Researcher: The target is an Ig-like C2-type domain of human Roundabout homolog 3: PRIVEQPPDLLVSRGEPATLPCRAEGRPRPNIEWYKNGARVATVREDPRAHRLLLPSGALFFPRIVHGRRARPDEGVYTCVARNYLGAAASRNASLE

The starting design is an 89-residue minibinder: SEEQLKKNEKDIKKLLSILIRHAMKQVRKIKERGQPEKAKEFKRDSMKEAIELIKQQMKKKGIKKLKADITYEDEDNKKKRKTFELEVN

This is the structural model for those sequences.
Amino acid sequence: PRIVEQPPDLLVSRGEPATLPCRAEGRPRPNIEWYKNGARVATVREDPRAHRLLLPSGALFFPRIVHGRRARPDEGVYTCVARNYLGAAASRNASLE
Amino acid sequence: SEEQLKKNEKDIKKLLSILIRHAMKQVRKIKERGQPEKAKEFKRDSMKEAIELIKQQMKKKGIKKLKADITYEDEDNKKKRKTFELEVN
């Protein structure tokens, strides 16, 4: 697989939505997985109230960014990985602040 | 239950509103950069993706039909209202 649209670095105010794009090509069509600071982002459940949603394109969508004064849980370095049975490709590391 | 179905519809409509408004904000940014053809393409693609996601949510929650009136600012910062009528099997 090959990453054809890389996620950019984002600067997002608290309470705003945000999207980290990631598009990949490959045969068979690769699955997209997201990692934050090296750890798998949990997107196993689609819920309209979910904090993070995986869009059909492979993008990671945040309906509402959380940047609190104690913690910034959405802040981090994100990487998408496109995988099929033939291999995997990783995106650039994208910072979300 | 009937109350849960109504709540799920409300949550899905809210998600659609967030998706549309976010997409239009991005469309306006692309247009401000002097890339109006890319803005048109992005608008088309992002609306299609939003609808696809909402239909997935509808299927997951057992909602066959959804009618949502969404207000947003268009690419020229003008207020618009659009009715989305969505159906899944």
């Amino acid at each position: 697989p090959r990453i054809v649209e890389q996620p950019p670095d984002l600067l997002v105010s608290r309470g705003e939505p945000a999207t980290l794009p990631c598009r990949a090509e490959g045969r068979p069509r690769p699955n997209i997985e997201w990692y934050k600071n090296g750890a798998r982002v949990a997107t196993v459940r689609e819920d309209p109230r979910a904090h993070r949603l995986l869009l059909p394109s492979g993008a990671l969508f945040f309906p509402r960014i959380v940047h609190g004064r104690r913690a910034r849980p959405d802040e981090g370095v994100y990487t998408c990985v496109a995988r099929n049975y033939l291999g995997a490709a990783a995106s650039r590391n994208a910072s979300l602040e | 239950s009937e109350e849960q179905l109504k709540k799920n519809e409300k949550d899905i409509k809210k998600l659609l509103s967030i998706l549309i408004r976010h997409a239009m904000k991005q469309v306006r940014k692309i247009k401000e950069r002097g890339q109006p053809e890319k803005a048109k393409e992005f608008k088309r693609d992002s609306m299609k993706e939003a609808i696809e996601l909402i239909k997935q949510q509808m299927k997951k929650k057992g909602i066959k039909k959804l009618k949502a009136d969404i207000t947003y600012e268009d690419e020229d910062n003008k207020k618009k209202r659009k009715t989305f009528e969505l159906e899944v099997n």

How does it sit?

Modeller: The structures and binding changes are a computational model's assessment of predicted interfaces, not measurements. On the binder's first helix, D11, I12 and L15 gather around target P48, while I18, L19 and H22 meet target F61. H22 also hydrogen-bonds to target T19, and K25 forms a salt bridge with target E16. On the second helix, E49 hydrogen-bonds to target S57, E52 and L53 rest on target P56, and Q57 and K60 lie against target E46. Both chains have an L53, so I always specify which.

Researcher: What does Q57M do on the binder's second helix?

Modeller: It is predicted to strengthen binding. Glutamine touches target E46 and P48; methionine keeps these and adds target D47 and L53, while binder L15 gains target P63. A sizeable nonpolar side chain probably suits the proline and leucine surface better than an amide does. This mutant becomes the template, the design that further substitutions build on.

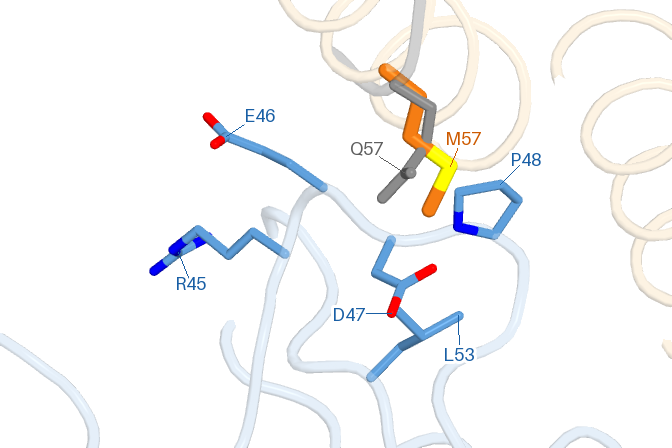
Q57M beside target R45, E46, D47, P48 and L53, with the old side chain gray, the new one orange and target residues blue. Each close-up shows one of several predicted models, with close polar atoms joined by dashes; the description keeps to bonds found in a majority of the models.

Researcher: And Q35G with E49D?

Modeller: The pair is predicted to be slightly advantageous, and both enter the template. The shorter aspartate gives up target P56 but still touches L55 and hydrogen-bonds to the side chain and backbone of S57. Binder L53 also picks up target L55. Loop position 35 has no lasting target contact either way, though neither substitution can be credited alone.

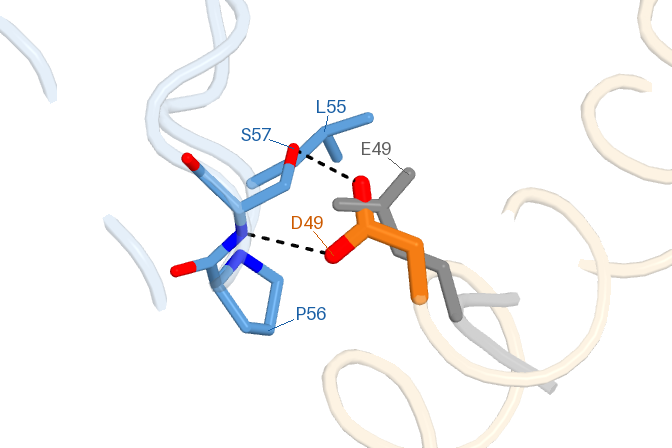
E49D with target L55, P56 and S57.

Researcher: How about L19M, M57F and E73I?

Modeller: They are predicted to be tolerated, with no real gain, so the template stands. Phenylalanine covers the same target residues as methionine, R45 through P48 and L53, suggesting room for a ring. M19 adds target L55 to F61, and binder K60 gains a hydrogen bond to the target R45 backbone, but binder L53 loses L55. Strand position 73 stays off the interface.

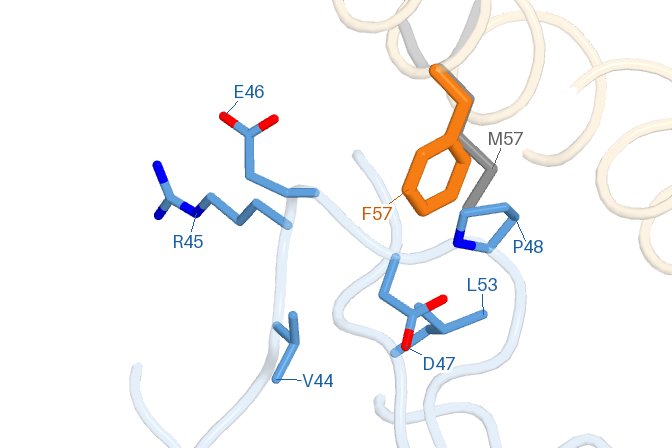
M57F among target V44, R45, E46, D47, P48 and L53.

Researcher: What happens with I18M, L19V and H22W on the first helix?

Modeller: This mutant is predicted to weaken binding greatly and is dropped. The original residues all meet target F61, and tryptophan may be too large to preserve histidine's hydrogen bond to target T19. That is only an inference, since the mutant cannot be placed reliably on the target and the substitutions come together.

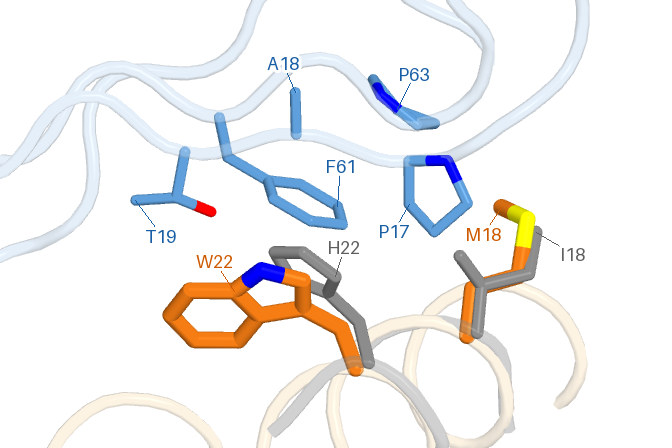
H22W and I18M near target P17, A18, T19, F61 and P63.

Researcher: What about D11V, I18L and D49W?

Modeller: These are predicted to be severely damaging, and the template is unchanged. In the template, D11 lies against target P48 and R49, I18 against F61, and D49 hydrogen-bonds to S57. Tryptophan cannot accept hydrogen bonds as a carboxylate does, and valine removes a negative charge near an arginine. Either could matter, but the modelled arrangement is too uncertain to supply new contacts.

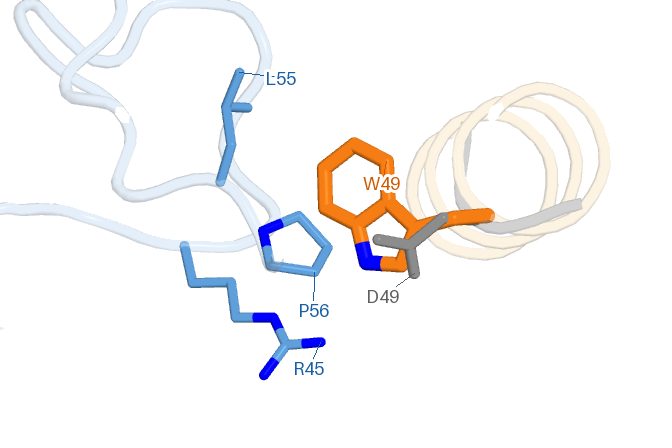
D49W with target R45, L55 and P56, the old binder overlaid on the new pose.

Researcher: And L19M paired with E85K?

Modeller: Predicted binding hardly moves, so neither is kept. Methionine again spans target L55 and F61, while binder I18 trades F61 for P17 and binder L53 leaves L55. The gains and losses may cancel. Position 85, on the binder's second strand, makes no steady contact with either charge.

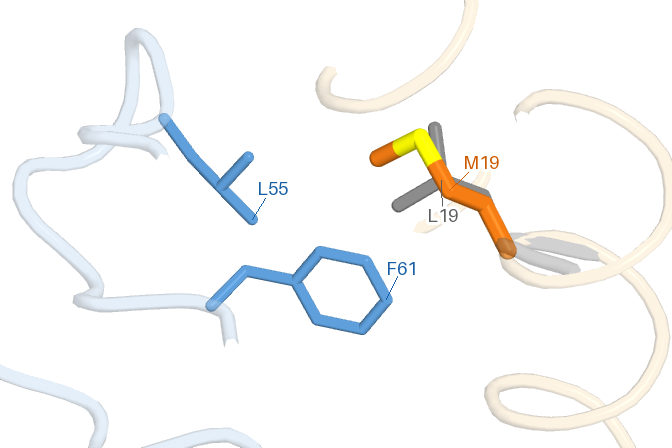
L19M beside target L55 and F61.

Researcher: How do L15M, H22L and D45W fare?

Modeller: Together they are predicted to weaken binding sharply, and none is carried forward. M15 adds target F61, and W45 on the second helix lies against target P21, R23 and S57, where aspartate only grazes R23. L22 keeps histidine's packing but loses the hydrogen bond to target T19, although binder Q26 gains one to that residue's backbone. Binder D11, I12 and M57 also lose target R49, P48 and D47, respectively. The new packing apparently fails to make up for the missing histidine bond and the looser hold on that loop.

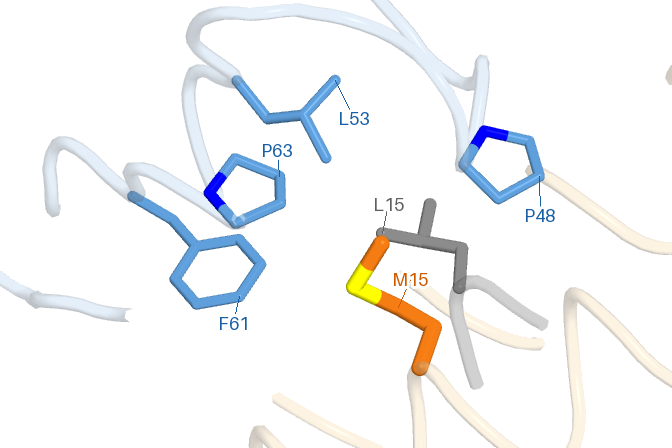
L15M with target P48, L53, F61 and P63.

Researcher: What does A23I do alone?

Modeller: It is predicted to be neutral, and the template keeps alanine. Neither side chain at this first-helix position engages the target consistently. Binder I18 shifts from target F61 to P17, with no evident consequence.

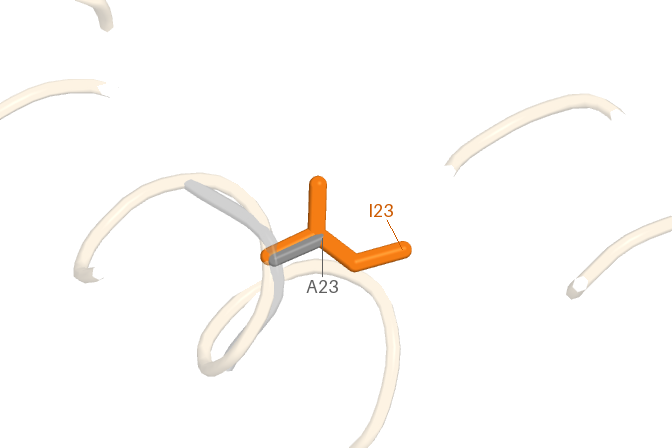
A23I, with no target residue near enough to draw.

Researcher: And D11Q, L53Y and M57V?

Modeller: That combination is predicted to be damaging and is set aside. Q11 keeps target P48 and R49. Binder Y53 retains leucine's contacts, adding target L53 and a hydrogen bond to the R45 backbone. V57, however, touches only target E46 and P48, and binder L15 loses target P63. Valine may be too small, but tyrosine's bulk or the lost charge at 11 could also be responsible.

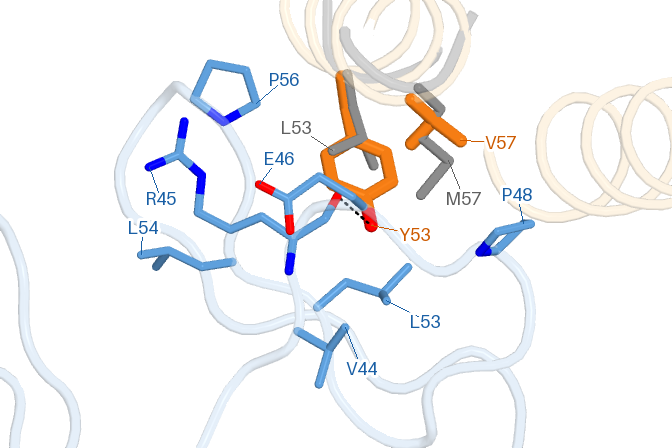
L53Y and M57V among target V44, R45, E46, P48, L53, L54 and P56.

Researcher: What comes of L19F, E52L and K61S?

Modeller: The mutant is predicted to bind about as well as the template, which stays. F19 reaches target L55 as well as F61, L52 rests on target P56 as glutamate does, and S61 gives up only glancing contact with target E46 and P48. Binder N8 gains a hydrogen bond to target R49, and binder D45 a salt bridge to target R23, while binder I18 moves from F61 to P63. Extra contacts need not bring a net benefit.

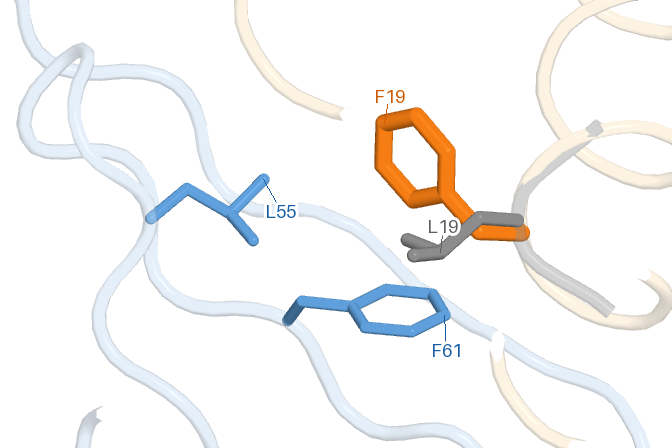
L19F next to target L55 and F61.

Researcher: How about N8S, R33A and L53S?

Modeller: These are predicted to strengthen binding slightly, and all join the template. Serine at binder position 53 keeps target P56 but gives up R45 and L55, while binder I18 adds target P17. First-helix positions 8 and 33 have no persistent target contact before or after. The contacts do not readily explain the gain, and no substitution is isolated.

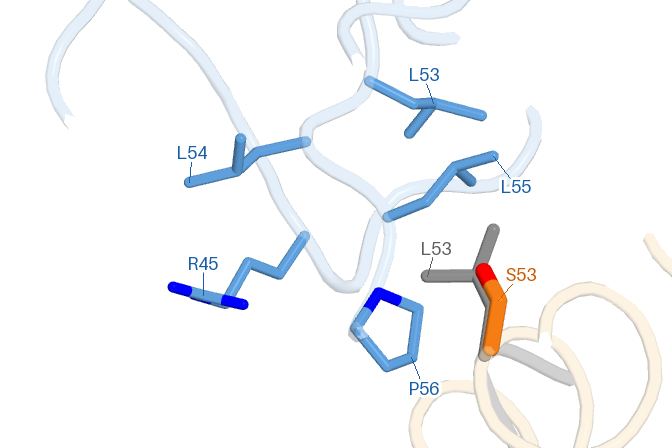
L53S with target R45, L53, L54, L55 and P56.

Researcher: What follows from L15W, I18W and M57N?

Modeller: A large loss of binding is predicted, so the template holds. Binder L15 and M57 normally share target P48 and L53, with I18 on target P17 and F61. The tryptophans may crowd this surface, and asparagine returns a polar amide to position 57. With no trustworthy placement of the mutant, both ideas remain conjecture.

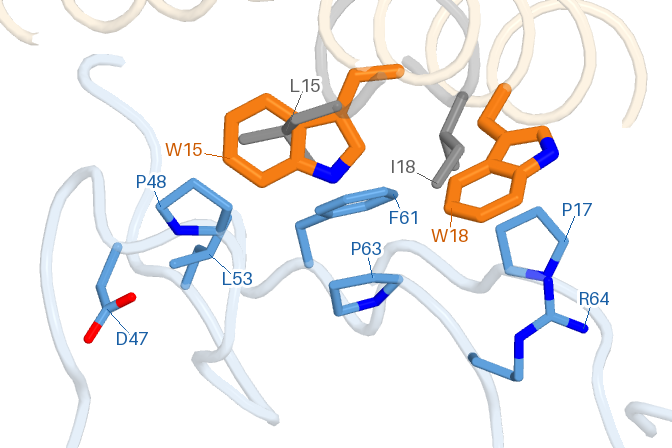
L15W and I18W near target P17, D47, P48, L53, F61, P63 and R64.

Researcher: And L19M with M57I?

Modeller: They are predicted to be tolerated without improvement and are not adopted. M19 touches target F61 as leucine does. I57 keeps target E46 and P48 but loses D47 and L53. This suggests that nonpolar bulk at 57 matters more than methionine's particular reach.

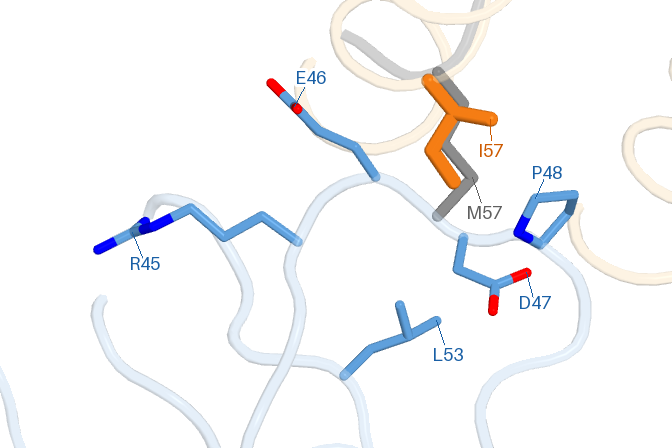
M57I beside target R45, E46, D47, P48 and L53.

Researcher: What about K10R?

Modeller: It is predicted to leave binding essentially unchanged, so lysine stays. The substitution preserves the positive charge at a first-helix position where neither residue settles against the target.

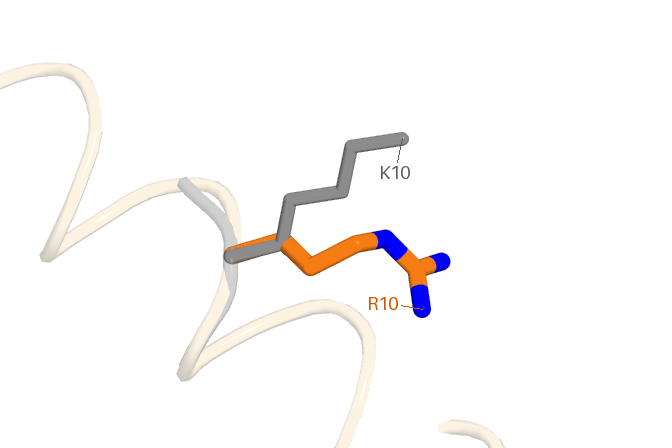
K10R, with no target residue close enough to show.

Researcher: Which design is best overall?

Modeller: The template carrying N8S, R33A, Q35G, E49D, L53S and Q57M has a confidently modelled interface and is predicted to bind far better than the start. Its sequence is: SEEQLKKSEKDIKKLLSILIRHAMKQVRKIKEAGGPEKAKEFKRDSMKDAIESIKQMMKKKGIKKLKADITYEDEDNKKKRKTFELEVN

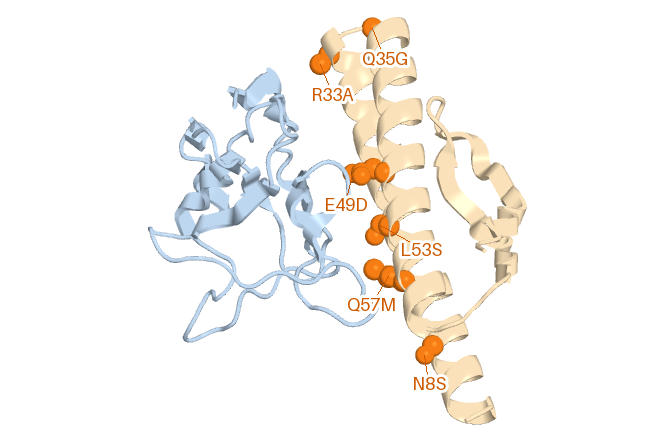
The whole final complex, with the target pale blue, the binder pale orange and side chains that differ from the start as orange spheres.

Researcher: So what does this target want from a binder?

Modeller: The predictions favor nonpolar cover over target P48, L53 and F61, flanked by hydrogen bonds. The clearest preference is a sizeable hydrophobic residue at binder position 57: methionine, with phenylalanine and isoleucine tolerated in combinations. They also favor keeping binder L15 and I18 on that surface, D11 and I12 by target P48, H22 bonded to target T19, and a carboxylate at 49 bonded to target S57. Binder position 19 accepts leucine, methionine or phenylalanine, and 53 can be as small as serine.

They argue against tryptophan at binder positions 15, 18, 22 or 49, replacing H22 with leucine, and shrinking 57 to valine or asparagine, although each warning comes from combined substitutions. Preserving the central packing and its hydrogen bonds appears to matter more than adding contacts around the edge.